Side-chain swaps in a nanobody against the UPF0235 protein BHK69_03685

Target, UPF0235 protein BHK69_03685 from Alphaproteobacteria: MPAWRESPDGLLLSVRLTPRGGRDGLDGVETLADGREVLKVRVRASPSDGEANAALVALLAKLLGLPRSRVTLVAGASARSKTVLLEGDSATLLARLAAFLAAG

Starting nanobody, numbered sequentially like the target: EVQLVESGGGLVQPGGSLRLSCAASGYTSSIYFMGWYRQAPGKGREFVAAIISDGRTVYADSVKGRFTISRDNSKNTVYLQMNSLRAEDTAVYYCAALLRGSFRPDYWGQGTQVTVSS

Folding the sequences together gives this model.
Amino acid sequence: MPAWRESPDGLLLSVRLTPRGGRDGLDGVETLADGREVLKVRVRASPSDGEANAALVALLAKLLGLPRSRVTLVAGASARSKTVLLEGDSATLLARLAAFLAAG
Amino acid sequence: EVQLVESGGGLVQPGGSLRLSCAASGYTSSIYFMGWYRQAPGKGREFVAAIISDGRTVYADSVKGRFTISRDNSKNTVYLQMNSLRAEDTAVYYCAALLRGSFRPDYWGQGTQVTVSS
């Protein structure tokens, strides 16, 4: 499964979520054994998947200037590895996300 | 490996124009987009514009209508035409190449200073 891909509705992202991380934020990228990258995200929210999932959606929406309704957890609700849909122009969303990861 | 070589920065008056160039060499077939980011003092790196391998162009809202990104396919060179420059455009401009499957640009140029001042 690719780290990200374009879809008709927007950008699909592979995310690894760490709850109880002391702060909400992007934690960089991780390179998997097959060479693809995943986006590491930490949130302060409780280890409960429902609370951590909501915090993930809120964080990505805030960082990318999207309403929360345009950020959808489409797979992995009870797993650390998740797939998130960001609705909008995929190339724009990817370029903005990359700026946060490059500059810190 | 990809190497990016930038040129075209400088000092210009408000309302003026500059054209930045970024020549890419090496194994360029994996590049998903090439583009420009900028960093003003005390701020994080900000996306400016990109051109996708399929020819689509993407712009930050703050530069739409003033900046134009283009590509010379024969030279693997990307250009940023910057018109109607403002003091707020003062920054170091970085060329960047993002590979397919990456979340962040794998390759960066050295950066070129653009200063908009009277």

Every structure and outcome here is a computed prediction that no experiment has tested.

1. Suppose the baseline, meaning the best design so far, acquires R104T. Which way would binding move? Prediction: probably nowhere; it stays about flat. The binder's Arg104, in the CDR3 loop, rests against target Val29, while the shorter threonine meets target Leu101 instead. Trading one hydrophobic neighbour for another seems to cost little, which suggests that the positive charge is dispensable here. The starting design remains the baseline.

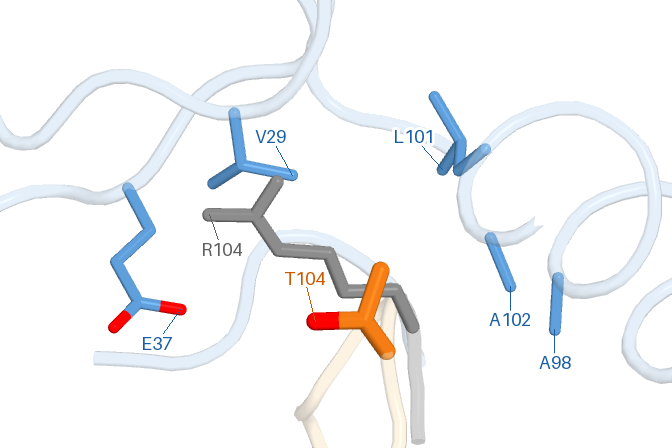
R104T near target Val29, Glu37 and Leu101, with the old side chain gray, the new one orange and target residues blue. Only one of the repeated predictions is pictured each time, with dashes for its possible hydrogen bonds; the text goes by what most predictions agree on, which may be fewer bonds.

2. Would Y32R make the binder hold the target any differently? Prediction: yes, far more weakly. The binder's Tyr32, in CDR1, lies against target Trp4 and Leu94 and hydrogen-bonds to Glu6. Arginine could in principle pair with that glutamate, yet the mutant has no reliable placement on the target. The site probably needs tyrosine's combination of a flat ring and a well-placed hydroxyl. The swap is dropped.

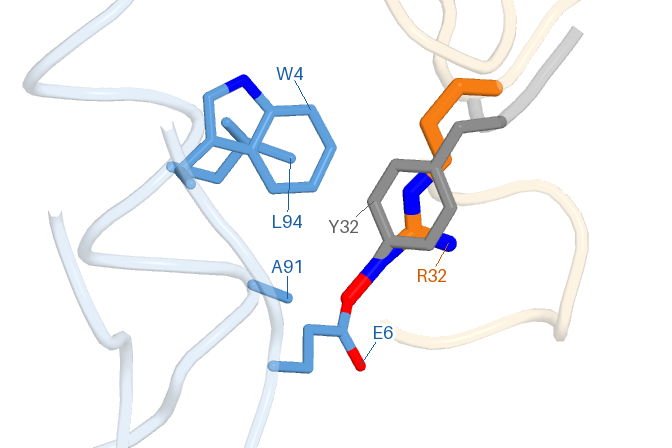
Y32R with target Trp4, Glu6, Ala91 and Leu94.

3. If Y32N+S102M+F103Y+R104M were made, would binding suffer? Prediction: yes, it would. In the baseline, binder Ser102 hydrogen-bonds through its backbone to target Trp4, and binder Phe103 fills a largely hydrophobic pocket that includes target Trp4, Val29, Leu39, Leu97 and Leu101. The mutant adds a polar hydroxyl to that ring, removes the ring at position 32 and puts methionines at 102 and 104. Its position on the target is uncertain, and no single swap can be blamed. None is kept.

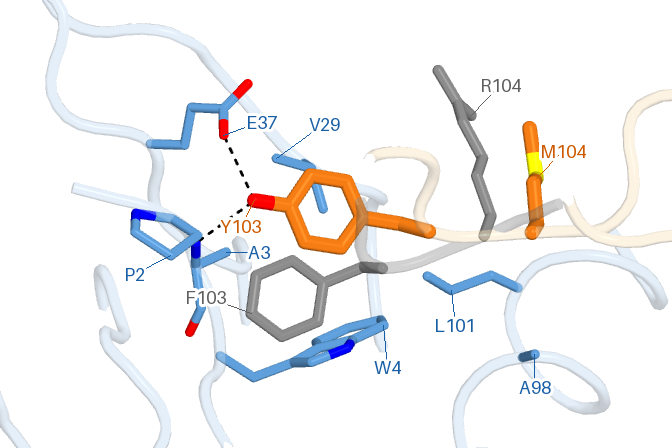
F103Y and R104M near target Trp4, Val29, Glu37 and Leu101.

4. What is the binding verdict on R56S? Prediction: unfavorable, with weaker binding. The binder's Arg56, in CDR2, forms a salt bridge with target Glu6, the same residue that binder Tyr32 engages. Serine is short and uncharged, and the mutant cannot be placed with confidence. Losing the charge pair is the likely cause, so Arg56 stays.

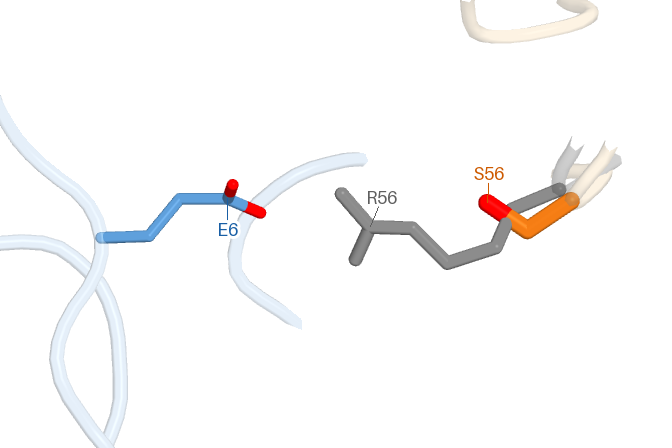
R56S beside target Glu6, with the mutant laid onto the earlier design's pose.

5. How does V58P affect the binder's recognition of the target? Prediction: recognition improves. Proline at this CDR2 position touches the same helix residues as valine, target Ala91 and Thr92. The new contact is nearby, where binder Asp61 in the framework gains a salt bridge with target Arg96. Proline's compact ring restricts the backbone and may help position that aspartate. This mutant becomes the baseline.

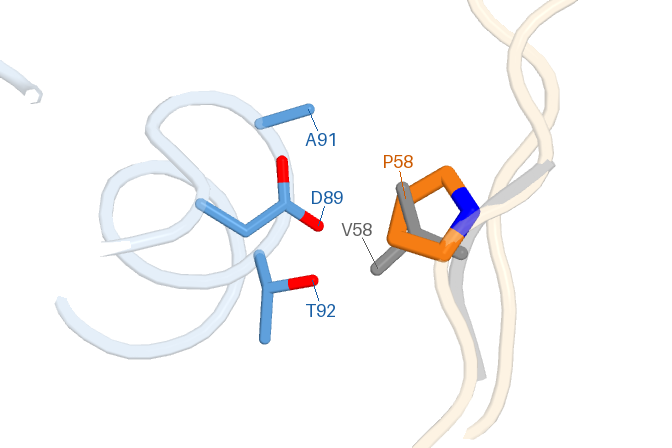
V58P with target Asp89, Ala91 and Thr92.

6. Is I52L a gain or a loss for binding? Prediction: seemingly a gain. Isoleucine and leucine at this CDR2 position both sit against target Ala91, so the contacts do not explain the difference. The two are equal in size but branch at different carbons, and leucine may fit the helix surface a little more comfortably. The baseline now carries V58P+I52L.

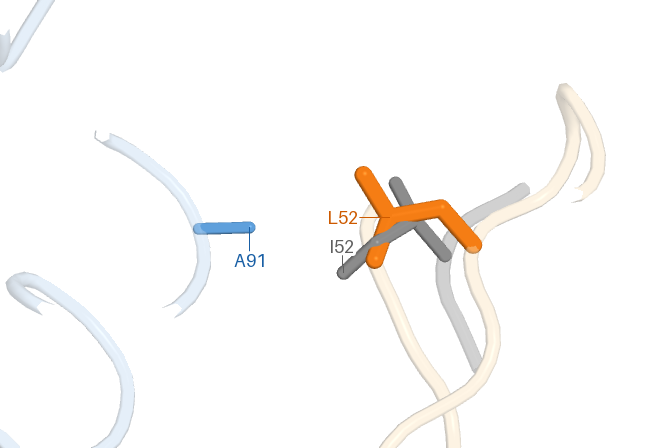
I52L beside target Ala91.

7. If the baseline acquires Y32N+F33L+R100K+P105Y, which way would binding move? Prediction: sharply downward. Binder Asn32 only grazes target Trp4 and Leu94 and lacks tyrosine's hydrogen bond to Glu6. Binder Leu33 keeps target Ala95 and adds Leu94, binder Tyr105 meets target Ala98 and Ala102, and binder Lys100 finds no lasting partner. The binder also loses its Asp61 salt bridge and its Ser102 backbone hydrogen bond. The added contacts apparently cannot offset these losses, though the swaps cannot be judged separately. The baseline stands.

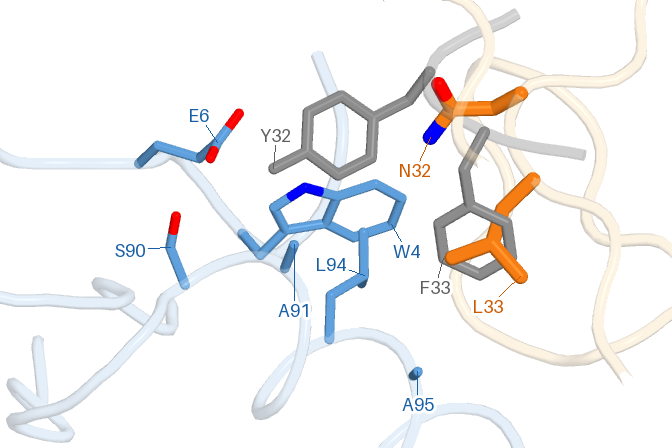
Y32N and F33L near target Trp4, Glu6, Leu94 and Ala95.

8. Would Y32L+L98R+G101S+F103Y change how the binder holds the target? Prediction: yes, it binds much more weakly. The binder shifts, and its Tyr103 and Ser101 have no stable contact with the target. Binder Leu32 retains only target Ala91, while binder Arg98 merely brushes target Leu94, which leucine contacted firmly. The salt bridges to target Glu6 and Arg96 both disappear. Losing a ring while adding polar groups at hydrophobic sites plausibly unseats the binder, and the whole set is discarded.

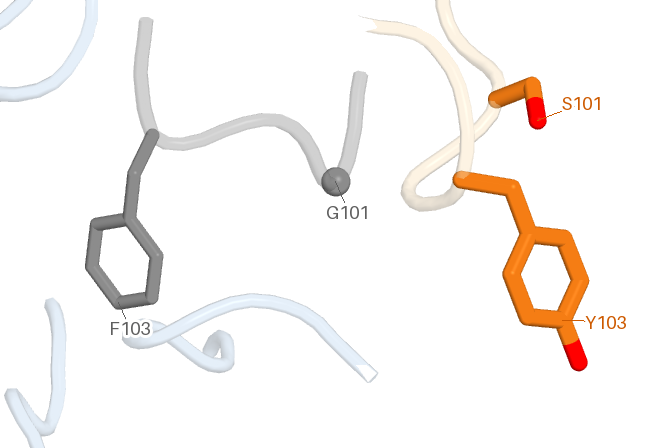
F103Y and G101S, with the old binder laid onto the new pose and no target residue close enough to draw.

9. Would binding suffer under Y32W+R100F+F103M+P105W? Prediction: yes, severely. Binder Trp32 still meets target Trp4 and Leu94 but gives up Glu6. Binder Met103 occupies part of the pocket, without phenylalanine's reach to target Val38 and Leu39 or its backbone hydrogen bond to Glu37. Binder Trp105 contacts target Ala98 and Leu101, while binder Phe100 makes no persistent contact. Taken together, the swaps suggest that hydrophobic bulk cannot replace shape and hydrogen bonding. The baseline is unchanged.

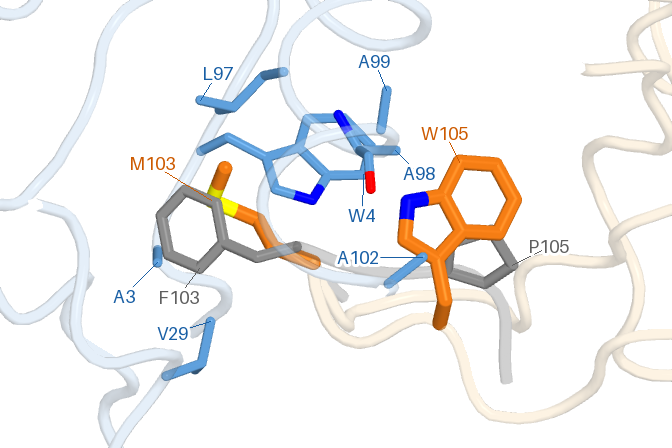
F103M and P105W near target Trp4, Val29, Leu97 and Ala98.

10. What is the verdict on L99P? Prediction: very unfavorable, with much weaker binding. The binder's Leu99, in CDR3, only skims target Trp4, so little is lost directly when proline lets go. However, binder Tyr32 loses its close fit against target Glu6, and binder Phe103 loses its fit against target Glu37 and Val38, despite new helix contacts from binder Phe33 and Phe47. In this baseline, proline probably bends the loop in a way that disturbs both aromatic anchors. The mutant is set aside.

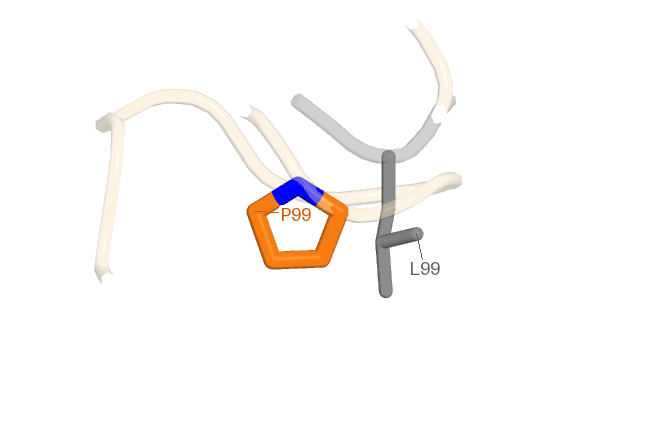
L99P, with no target residue close enough to draw.

11. What does Y32I+L52F+P58N+F103Y do to recognition of the target? Prediction: recognition suffers greatly. The binder's Tyr32 ring and hydroxyl are removed, and its pocket residue, Phe103, gains a hydroxyl. Facing target Ala91 and Thr92, a bulky phenylalanine and a polar asparagine replace the binder's leucine and proline. No dependable pose emerges, so the damage cannot be traced to any one swap. None carries forward.

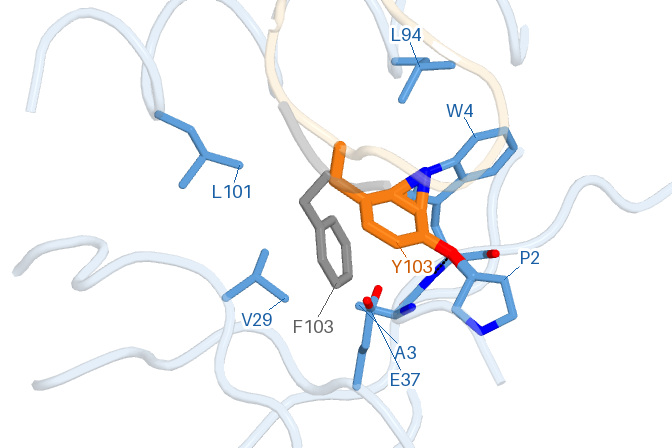
F103Y among target Trp4, Val29, Glu37, Leu94 and Leu101.

12. Is F33Y+R56Y+L98V+S102G a gain or a loss for binding? Prediction: seemingly a large loss. The mutant adds a hydroxyl to binder Phe33 beside target Ala95, shortens binder Leu98 beside target Leu94 and makes CDR3 more flexible at position 102. It also removes the charge that pairs with target Glu6, which R56S suggests is costly. With no trustworthy pose, each swap's share is unknown. The baseline holds.

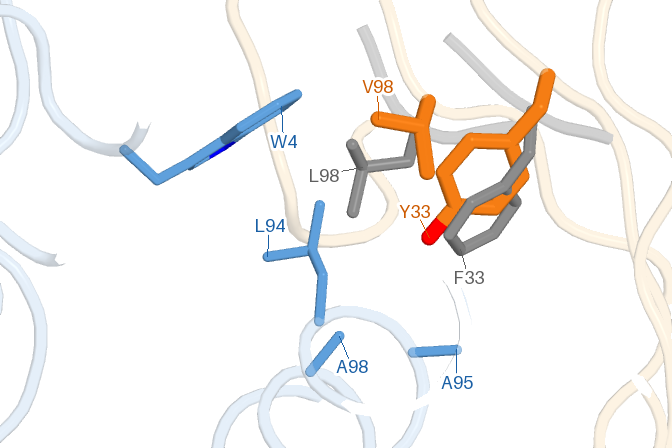
F33Y and L98V near target Trp4, Leu94, Ala95 and Ala98, with the mutant laid onto the earlier design's pose.

13. Suppose the baseline acquires P58D. Which way would binding go? Prediction: downward, most likely. Binder Asp58 keeps target Thr92, loses Ala91 and forms a salt bridge with Arg96. The binder shifts, however, and its Tyr32 comes away from target Trp4, Glu6 and Leu94. The new charge pair may draw the binder into a poorer position, costing more than it supplies. Pro58 is retained.

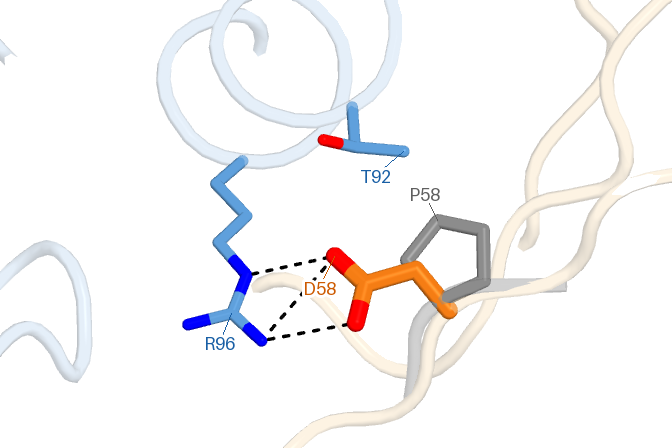
P58D with target Thr92 and Arg96, the old binder laid onto the new pose.

14. Would T28I+L52V+L99P+S102R make the binder hold the target any differently? Prediction: yes, more strongly. Binder Arg102 preserves the backbone hydrogen bond to target Trp4 and adds a salt bridge with Glu37, while binder Phe47 gains contact with target Arg96. Binder Ile28, like the threonine before it, has no regular contact, and binder Val52 and Pro99 only graze target Ala91 and Trp4, respectively. The salt bridge is a plausible source of the gain, but no mutant isolates it. L99P is predicted to be very harmful alone, so its effect appears to depend on the accompanying swaps. All four enter the baseline.

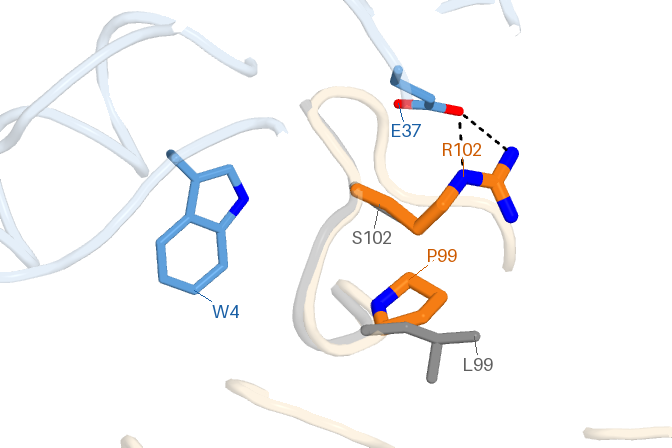
S102R and L99P with target Trp4 and Glu37.

15. If F103N were made, would binding suffer? Prediction: yes, it would weaken. Binder Asn103 hydrogen-bonds to target Glu37 and the backbone of Ala3, and touches Pro2 and Val29. It no longer reaches target Trp4, Leu39, Leu97 or Leu101, and the neighbouring binder Arg102 loses its salt bridge. Polar bonds at the rim seem a poor exchange for a ring that fills the pocket. Phe103 stays.

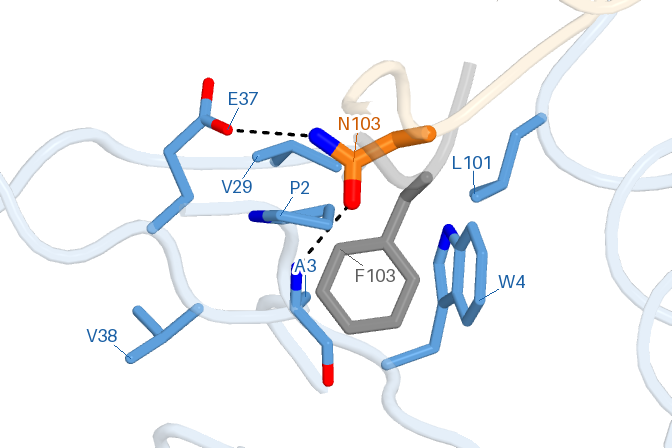
F103N near target Pro2, Ala3, Val29, Glu37 and Leu101.

16. What is the binding verdict on G101L? Prediction: strongly unfavorable, with far weaker binding. The binder's Gly101 lightly touches target Ala3, Trp4 and Glu37, and leucine makes similarly faint contact with target Pro2, Ala3 and Trp4. These contacts do not explain so large a drop. Glycine allows backbone angles that other residues resist, and CDR3 may need them to present Arg102 and Phe103. The swap is rejected.

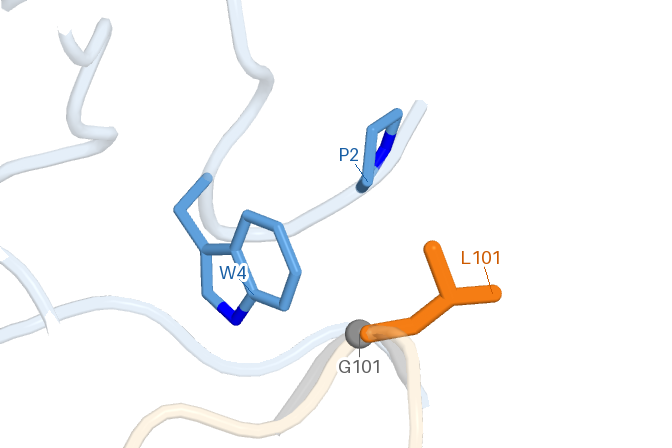
G101L with target Pro2 and Trp4.

The best design is mutant 14, which differs from the start by T28I+I52V+V58P+L99P+S102R and is predicted to bind far better, with a confidently modelled interface.

Final nanobody: EVQLVESGGGLVQPGGSLRLSCAASGYISSIYFMGWYRQAPGKGREFVAAIVSDGRTPYADSVKGRFTISRDNSKNTVYLQMNSLRAEDTAVYYCAALPRGRFRPDYWGQGTQVTVSS

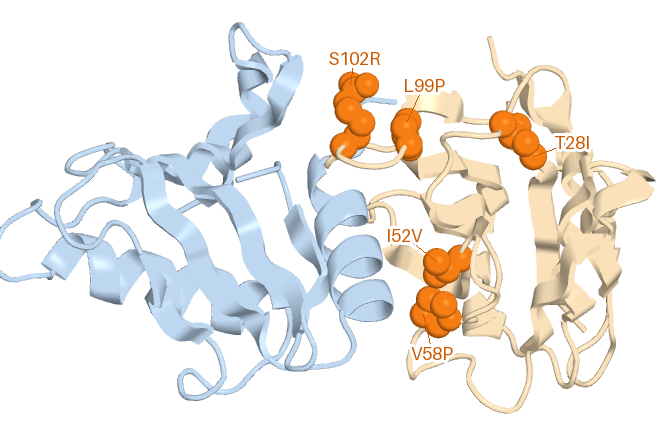
The final complex, with the target pale blue, the binder pale orange and side chains that differ from the start as orange spheres.

Against this target, the predictions favor two aromatic anchors on the binder. Phe103 fills the hydrophobic pocket between the target's strands and helix, and Tyr32 covers target Trp4 and Leu94 while hydrogen-bonding to Glu6. Every mutant that replaces either one is predicted to bind worse, although only Y32R and F103N test them alone.

Around these anchors, the predictions favor complementary charges: binder Arg56 for target Glu6, binder Asp61 for target Arg96 and, less certainly, binder Arg102 for target Glu37. Along the alanine-rich helix, they favor compact nonpolar side chains at binder positions 52 and 58, with Phe33, Tyr37, Phe47 and Leu98 also in contact. Binder position 104 tolerates threonine, while position 101 is best left as glycine. The changes to avoid are polar side chains in the pocket, added bulk at 101, proline at 99 on its own, and any new salt bridge that comes at the cost of an aromatic anchor.